Engineer: The target is a short-chain dehydrogenase/reductase (SDR) from leotiomyceta.

Target sequence: MPFPYRKVLVLGATSGIGRALASRFIAEGSRVVVVGRRQDRLDDFVAQHGADKAAGFQFDLSRIPDLPAFAARVGAAHPDLDCVLVNQGVQRILDFSKPDTVAMDDVAAEMTVNYLSAVALTRAFLPLLQQKSAPTTLM

Starting binder sequence: FRAILLAAKKEGFKVDEVVKAEEDGKYTVFVARLRKNGKPPVYVVAIYVAVDDSEESAELKWEAIEKAVEEIQKLQ

Computed backbone of the complex, before any changes:
């Protein structure tokens, strides 16, 4: 089956997994907008794939209150987006076999950021995706 | 995944299909079809894999993405 997306926004593309997924979307025929805090990493990705396949968009995804304005800016700059990939999150490795290394504040912070980010991104991007003339995806 | 669906319902979307697909020992994928105001649907996907920053974790997540796309195409 041919891969269906014209242009994919990859949130959290400065991580190894996010960067690898962005490259795979390009290999399957999609154009990609990569988002992250590190402009140098975004520029490297664009140089690697060419400006006809990739674009960078610098943004700190931890800025939860700014997400609606960010989504509006992305939608205006890239009106052909039909997929948003959320690869952003906080992950901690917790070893419960050593309970003195597990701080409940750290557990609470990870759960809060992951939950708030998922809800905030959904609320910010669903209206943009819903307005398109063809089916879209948020993953 | 449920938190995302609850947020979408509060914004006026109807969830009219939910699909679960899993590959034992690899991933679980959920796909929900969301509709609002007679516009084309928005598909929301949740992917659950055991991941680190390894290339094997990226390939596993890509396989899960391909499965999600397959399920979306079945719903269209």
């Amino acid at each position: 089956m041919p891969f269906p997306y014209r242009k994919v926004l990859v949130l959290g593309a400065t991580s190894g997994i996010g960067r690898a997924l962005a490259s795979r979307f390009i290999a399957e025929g999609s154009r990609v907008v990569v988002v992250g805090r590190r402009q140098d990493r975004l520029d490297d990705f664009v140089a690697q794939h060419g400006a006809d396949k990739a674009a960078g968009f610098q943004f700190d995804l931890s800025r939860i209150p700014d997400l609606p304005a960010f989504a509006a800016r992305v939608g205006a700059a890239h009106p052909d987006l039909d997929c948003v990939l959320v690869n952003q999150g906080v992950q901690r490795i917790l070893d419960f076999s050593k309970p003195d290394t597990v701080a409940m504040d750290d557990v609470a912070a990870e759960m809060t950021v992951n939950y708030l980010s998922a809800v905030a991104l959904t609320r910010a991007f669903l209206p943009l995706l819903q307005q398109k003339s063809a089916p879209t995806t948020l993953m | 995944f449920r938190a995302i669906l609850l947020a979408a319902k509060k914004e006026g979307f109807k969830v009219d299909e939910v699909v679960k697909a899993e590959e034992d020992g690899k991933y679980t994928v959920f796909v929900a079809r969301l509709r609002k105001n007679g516009k084309p649907p928005v598909y929301v996907v949740a992917i659950y894999v055991a991941v680190d920053d390894s290339e094997e974790s990226a390939e596993l997540k890509w396989e899960a993405i391909e499965k999600a796309v397959e399920e979306i195409q079945k719903l269209q």

All structures here are computer models, and the effects on binding are predicted from them, not measured.

What happens if the binder changes alanine 3 to leucine, tyrosine 43 to histidine and alanine 58 to valine?

Analyst: The combination is predicted to be neutral. Leu3 rests against the target's Tyr115 as alanine does, and Val58 adds the target's Ala20 to its contact with Ile17. His43 keeps the backbone hydrogen bonds to the target's Thr136 and Leu138 but loses tyrosine's packing against Thr137. Small gains and losses may cancel. The starting sequence remains the working design.

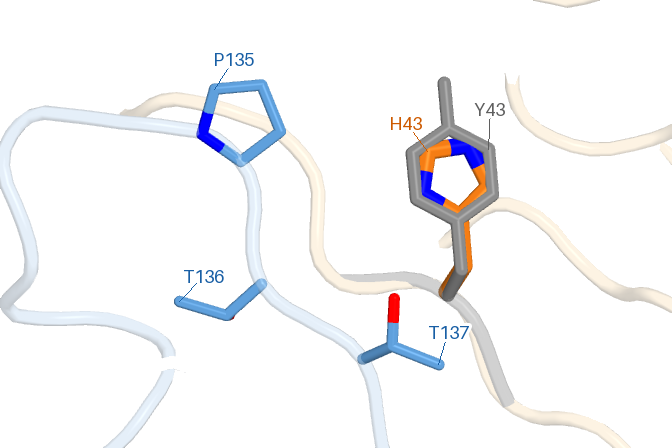
Tyrosine 43 to histidine near the target's Pro135, Thr136 and Thr137, with the old side chain gray, the new one orange and target residues blue. Here and below, any dashes link polar atoms that lie close in one sampled model; only those that persist from model to model count as bonds in the text.

Engineer: What about lysine 39 to arginine, valine 42 to isoleucine and isoleucine 47 to phenylalanine?

Analyst: Predicted affinity rises, and this mutant becomes the working design. In the binder's third strand, Phe47 reaches the target's Met139, where isoleucine makes no lasting contact. Arg39 still lies against the target's Gln130, and Ile42 against Leu126, Leu129 and Gln130. The binder's Lys61 loses its hydrogen bond to the target's Asn87. An aromatic ring suits methionine's flexible, nonpolar side chain, though no replacement can be credited alone.

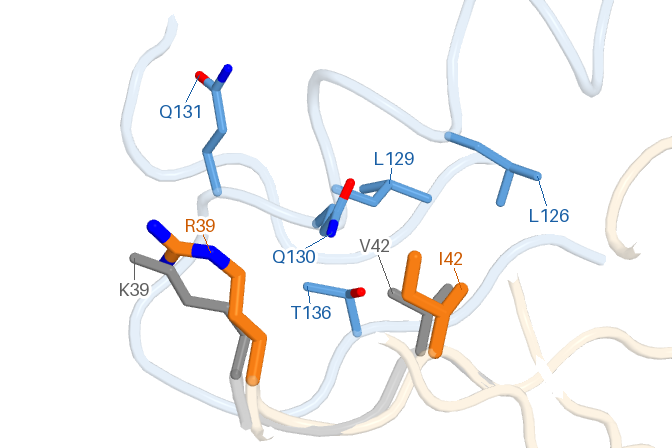
Valine 42 to isoleucine and lysine 39 to arginine, with the target's Leu126, Leu129, Gln130 and Gln131.

Engineer: How does isoleucine 4 to glutamine fare?

Analyst: It is predicted to boost binding and is kept. In the working design, Ile4 of the first helix touches the target's Ala118. Glutamine preserves that contact, lies against the target's Thr122 and hydrogen-bonds to it. The binder's Glu66 also no longer sits close to the target's like-charged Glu28. The gain probably comes from offering threonine a polar partner while keeping enough carbon chain to pack.

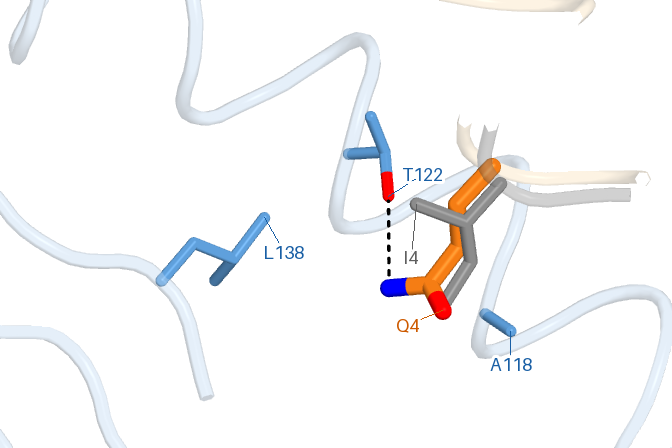
Isoleucine 4 to glutamine beside the target's Ala118, Thr122 and Leu138.

Engineer: And valine 51 to leucine with glutamine 73 to arginine?

Analyst: The modelled interaction gets stronger, so both are carried forward. Gln73, in the binder's second helix, only grazes the target's Pro4, whereas arginine lies along Met1 and hydrogen-bonds to the backbone of Pro2. Leu51 keeps valine's contact with the target's Ile17, and the binder's Ile65 gains one with the target's Phe25. Arginine's reach to the target's N-terminus is a plausible cause, but leucine may contribute.

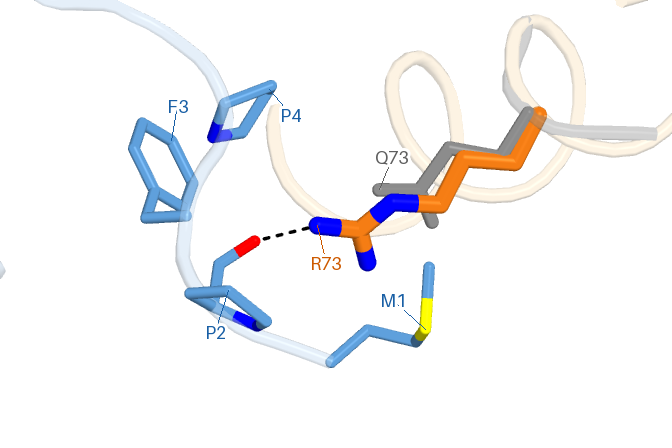
Glutamine 73 to arginine beside the target's Met1 through Pro4.

Engineer: What does lysine 10 to glutamate do?

Analyst: Predicted affinity holds level, and the replacement is not adopted. Lys10, in the binder's first helix, has no stable partner on the target, while glutamate forms a salt bridge with the target's Arg123. That arginine already pairs with the binder's Glu11, so another acid may add little.

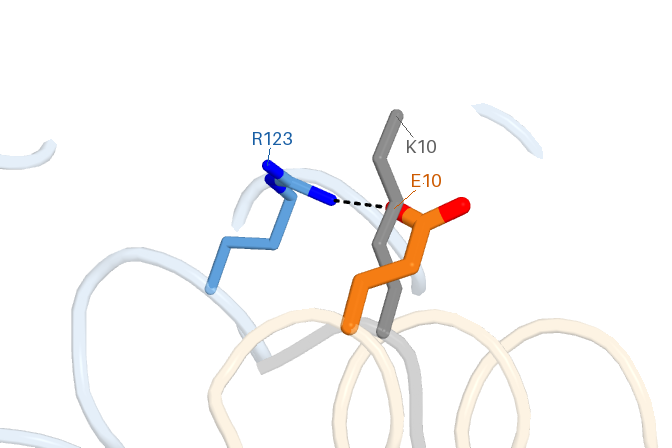
Lysine 10 to glutamate with the target's Arg123.

Engineer: What about valine 44 to leucine?

Analyst: It is predicted to be harmless but brings no gain, so valine stays. The longer side chain turns a glancing contact with the target's Leu138 into real packing, while the binder's Leu34 loses contact with the target's Leu126. This may simply trade one hydrophobic contact for another.

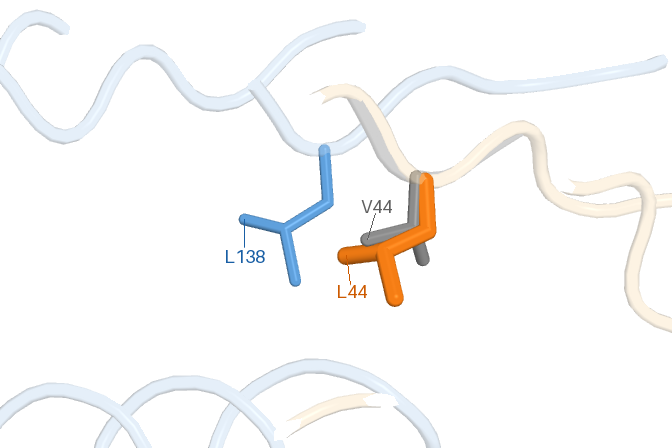
Valine 44 to leucine with the target's Leu138.

Engineer: And leucine 6 to glutamate?

Analyst: That is predicted to be deleterious and is dropped. Neither residue makes a consistent contact with the target, so the contacts do not explain it. Leucine might help hold the first helix against the rest of the binder.

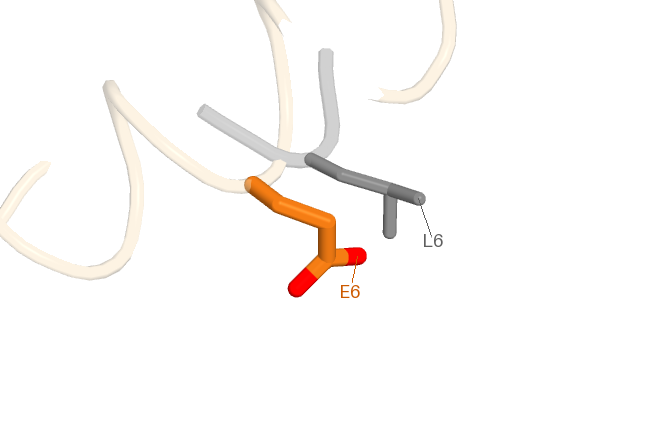
Leucine 6 to glutamate, with no target residue near enough to draw.

Engineer: How does glutamate 59 to aspartate compare?

Analyst: The modelled interaction is about as strong, and the working design keeps glutamate. The shorter aspartate gives up the second helix's salt bridge to the target's Arg24 and only brushes that residue. This suggests the bridge contributes little, as is common where water competes for the charges.

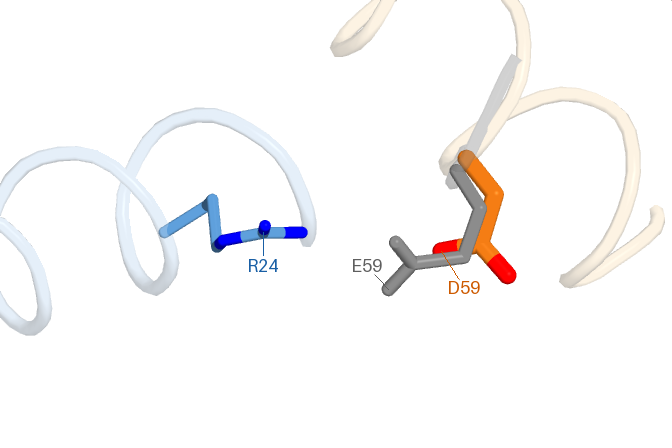
Glutamate 59 to aspartate with the target's Arg24.

Engineer: What comes of proline 40 to asparagine, proline 41 to lysine and arginine 73 to glutamine?

Analyst: Predicted affinity falls, and none is kept. The binder's loop prolines fit against the target's Ser133, Ala134 and Pro135. That packing disappears, and although Asn40 bonds to the backbone of the target's Lys132, the binder's Arg39 loses the hydrogen bonds it makes in the working design to the target's backbone from Gln130 to Lys132. Gln73 also lacks the bond to the target's Pro2. The rigid prolines may hold the loop in position.

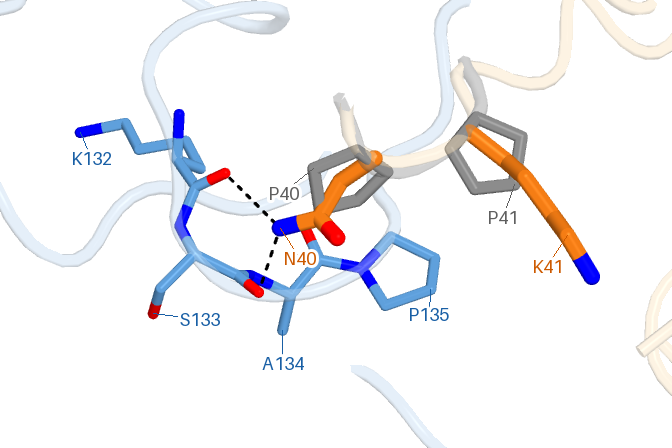
Proline 40 to asparagine and proline 41 to lysine, along the target's Lys132 through Pro135.

Engineer: What about phenylalanine 13 to glutamate, isoleucine 72 to leucine and arginine 73 to phenylalanine?

Analyst: This mutant is predicted to diminish binding and is set aside. Glu13 hydrogen-bonds to the target's Gln130 but no longer covers Leu126, which the binder's Leu34 also leaves. Leu72 settles against the target's Thr137, and Phe73 touches its Met1 and Pro4 but cannot bond to Pro2. Placing a charge by a hydrophobic patch and removing a hydrogen-bond donor could both be costly.

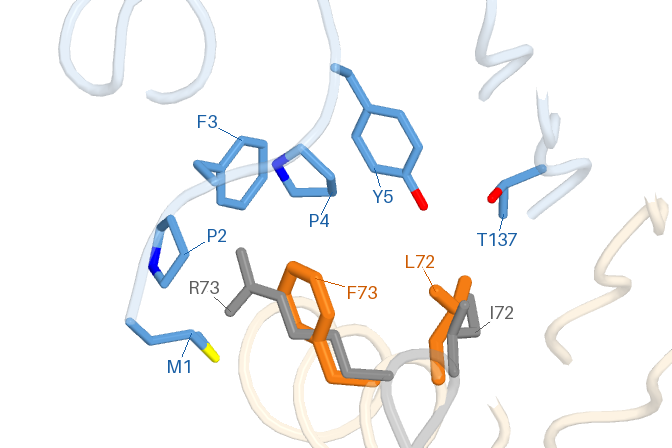
Arginine 73 to phenylalanine and isoleucine 72 to leucine, with the target's Met1 through Tyr5 and Thr137.

Engineer: And phenylalanine 13 to leucine, proline 40 to isoleucine and leucine 51 to isoleucine?

Analyst: The modelled interaction gets weaker, so the working design stands. Each new side chain keeps its predecessor's partners. Elsewhere, the binder's Asp53 gains a bond to the backbone of the target's Ile17, but the target's Ala118 loses the binder's Gln4, its Leu126 loses the binder's Leu34, and its Gln130 backbone loses the binder's Arg39. Altered shapes may disturb other contacts even when the chemistry stays nonpolar.

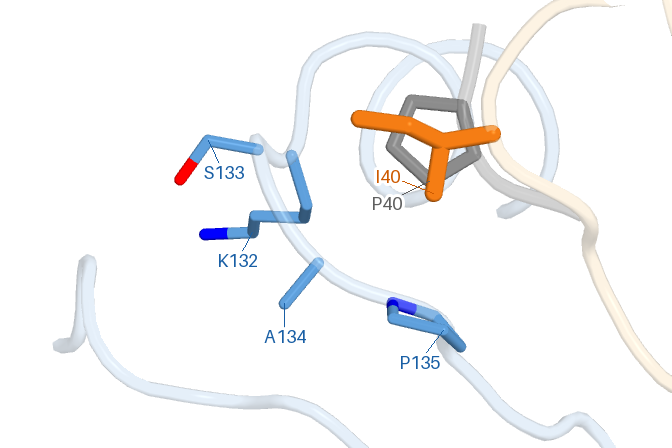
Proline 40 to isoleucine beside the target's Lys132 through Pro135.

Engineer: How do tyrosine 43 to asparagine and aspartate 53 to methionine fare?

Analyst: Together they are predicted to be harmful and are discarded. Asn43 retains the strand pairing and the contact with the target's Thr137, even adding a bond to the Thr136 backbone. Binder loop position 53 merely skims the target, at Ile17 before and Gly16 after. The binder's Gln4 leaves the target's Ala118, but the contacts offer no clear explanation.

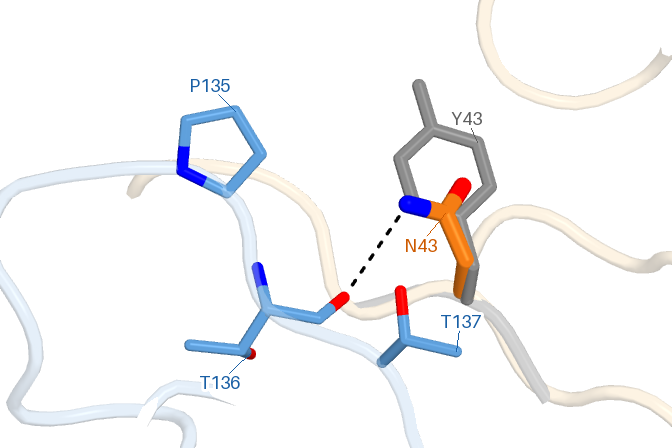
Tyrosine 43 to asparagine near the target's Pro135, Thr136 and Thr137.

Engineer: What does isoleucine 42 to valine do?

Analyst: This reversal is predicted to be neutral, and isoleucine stays. Valine meets the same target residues, Leu126, Leu129 and Gln130, although the binder's Arg39 stops packing against Gln130. The earlier gain that included Ile42 therefore probably owes more to the binder's Arg39, Phe47 or both.

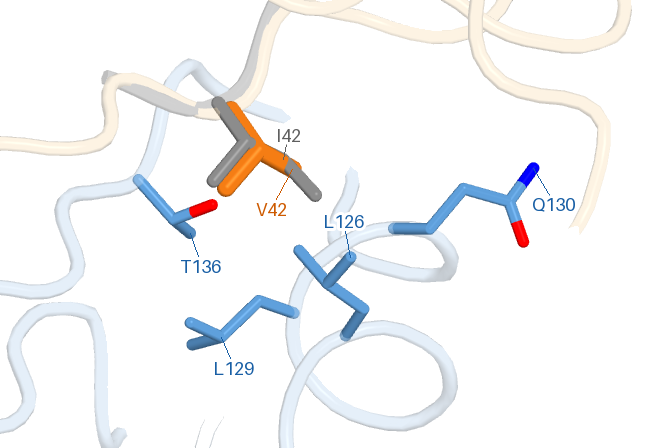
Isoleucine 42 to valine among the target's Leu126, Leu129, Gln130 and Thr136.

Engineer: What about leucine 34 to isoleucine, asparagine 37 to glycine and valine 44 to leucine?

Analyst: Predicted affinity falls, leaving the working design unchanged. Ile34 still touches the target's Leu126, Gly37 loses a faint contact with its Gln130, and Leu44 fits more closely against its Leu138. Since Leu44 alone is neutral, suspicion falls on the different branching at 34 or glycine's flexibility in the loop, though the contacts cannot settle it.

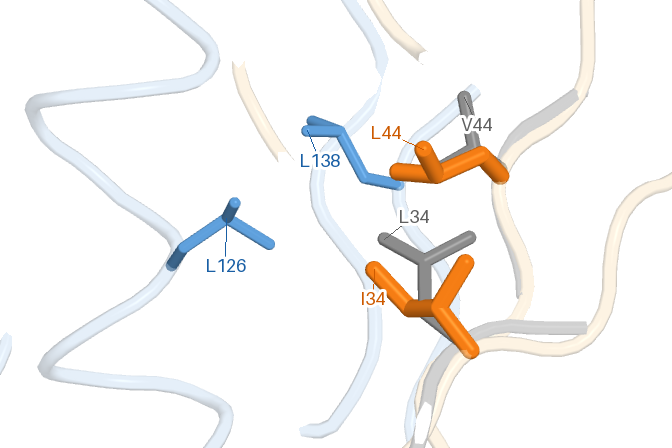
Leucine 34 to isoleucine and valine 44 to leucine, with the target's Leu126 and Leu138.

Engineer: And tyrosine 43 to lysine with valine 45 to leucine?

Analyst: The modelled interaction gets much weaker, and neither is kept. Both positions still pair with the target's strand through their backbones, and Leu45 still meets the target's Met139, but Lys43 loses its hold on Thr137. The binder's Arg39 loses bonds to the target's Gln131 and Lys132, and Gln4 leaves the target's Ala118, while the binder's Lys61 gains the target's Ile17 and Asn87. Tyrosine and valine both favor strands, so replacing them may unsettle this central segment.

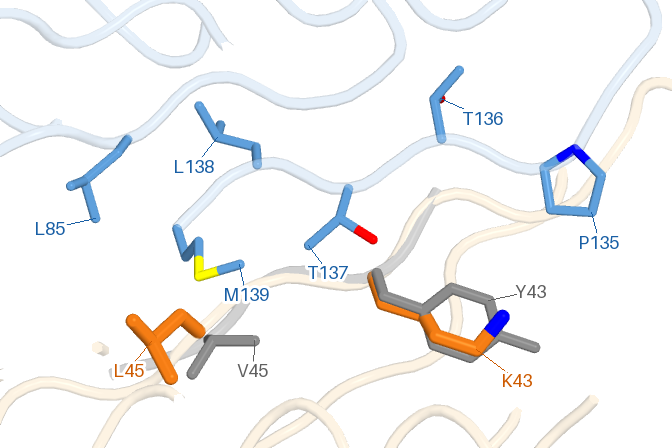
Tyrosine 43 to lysine and valine 45 to leucine, with the target's Leu85 and Pro135 through Met139.

Engineer: What happens with lysine 61 to leucine and tryptophan 62 to phenylalanine?

Analyst: The pair is predicted to be deleterious and is dropped. Leu61 keeps the target's Leu21 and adds Val90. Phe62 touches the same target residues as tryptophan, namely Phe3, Leu21, Arg24, Phe25 and Glu28, while the target's Phe3 swaps the binder's Val69 for Ile65. The smaller ring may fill this broad site less completely, though its effect is not isolated.

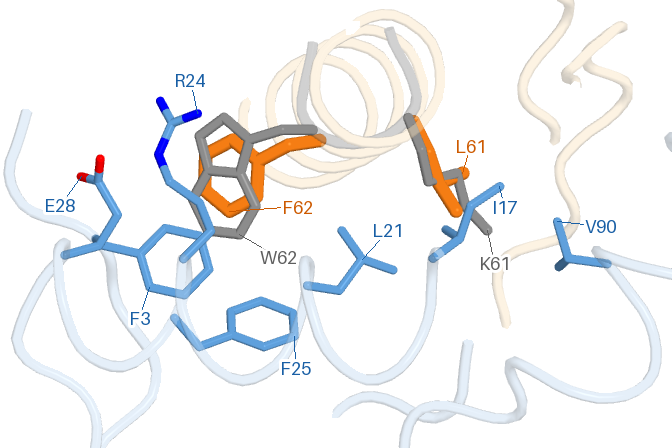
Tryptophan 62 to phenylalanine and lysine 61 to leucine, with the target's Phe3, Leu21, Arg24, Phe25, Glu28 and Val90.

Engineer: How about glutamate 11 to tryptophan, lysine 61 to asparagine and tryptophan 62 to tyrosine?

Analyst: These are predicted to diminish binding and are not adopted. Trp11 trades the salt bridge to the target's Arg123 for packing. Asn61 touches the target's Ile17 as well as Leu21, while the binder's Leu51 loses Ile17. Tyr62 keeps tryptophan's partners, but the target's Phe3 again shifts from the binder's Val69 to Ile65. The repetition hints that ring size matters, although both mutants also remove Lys61.

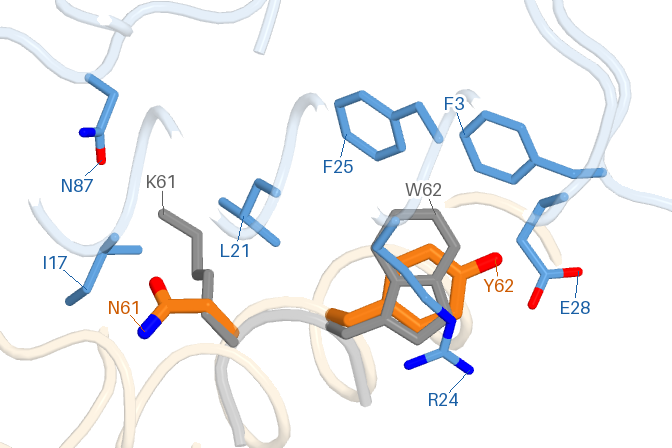
Tryptophan 62 to tyrosine and lysine 61 to asparagine, with the target's Phe3, Ile17, Leu21, Arg24, Phe25 and Glu28.

Engineer: What comes of arginine 39 to lysine, isoleucine 42 to threonine and arginine 73 to glutamine?

Analyst: Predicted affinity falls, so the working design stays. Lys39 lacks arginine's bonds to the target's backbone from Gln130 to Lys132, and Gln73 loses the bond to the target's Pro2 and scarcely reaches Met1. Thr42 adds hydrogen bonds to the target's Gln130 and Thr136 but brings a hydroxyl near Leu126 and Leu129. The new bonds apparently cannot offset losing the arginines or making this patch more polar.

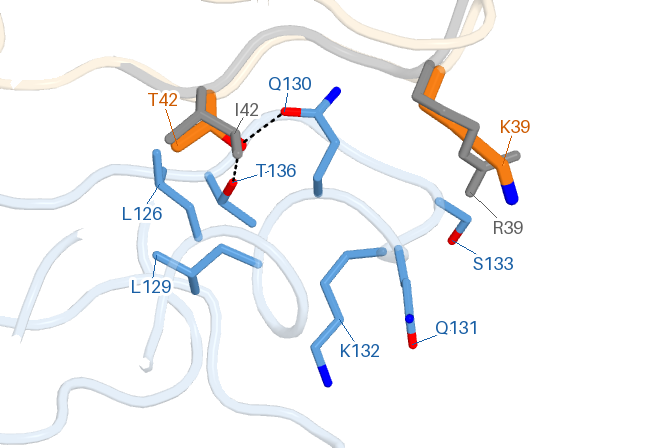
Isoleucine 42 to threonine and arginine 39 to lysine, with the target's Leu126, Leu129 through Ser133 and Thr136.

Engineer: And phenylalanine 1 to methionine, glutamate 11 to leucine and valine 44 to leucine?

Analyst: This mutant is predicted to be beneficial and becomes the working design. Leu11 gives up the salt bridge to the target's Arg123 and instead lies against both Arg123 and Leu126. Leu44 closes in on the target's Leu138, while binder position 1 has no persistent contact either way. Because Leu44 alone is neutral, hydrophobic packing by Leu11 is a likely contributor, but the replacements may act together.

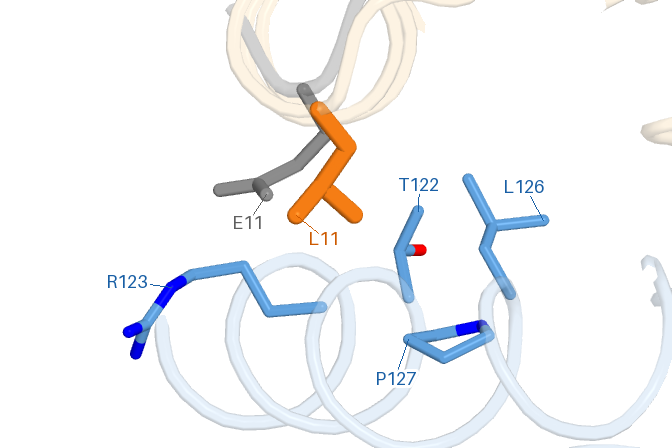
Glutamate 11 to leucine beside the target's Thr122, Arg123, Leu126 and Pro127.

Engineer: Which design is best overall?

Analyst: This working design, whose predicted binding is far stronger than that of the start. It carries Met1, Gln4, Leu11, Arg39, Ile42, Leu44, Phe47, Leu51 and Arg73.

Final binder sequence: MRAQLLAAKKLGFKVDEVVKAEEDGKYTVFVARLRKNGRPPIYLVAFYVALDDSEESAELKWEAIEKAVEEIRKLQ

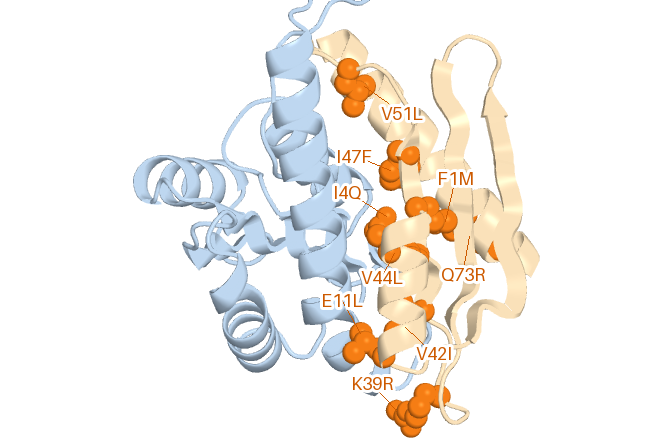
The final complex, with the target pale blue, the binder pale orange and side chains that differ from the start as orange spheres.

Engineer: What does this target want from a binder?

Analyst: The predictions favor binder residues 41 to 45 pairing with the target's strand at Thr136 and Leu138, with tyrosine at 43, valine at 45 and an aromatic ring at 47 against the target's Met139. Around the target's Leu126, they favor nonpolar side chains at binder positions 11, 13, 34 and 42, where valine and isoleucine serve equally at 42. The binder's Trp62, alongside Lys61, suits the site around the target's Phe3, Leu21 and Phe25.

The favored polar contacts are glutamine at 4 for the target's Thr122, and arginines at 39 and 73 for the target's backbone. Salt bridges to the target's Arg24 and Arg123 appear to matter little. Acids at binder positions 6 or 13, smaller rings at 62, loss of the prolines at 40 and 41, and especially joint replacement of Tyr43 and Val45 all accompany weaker predicted binding, though most of that evidence comes from combined replacements.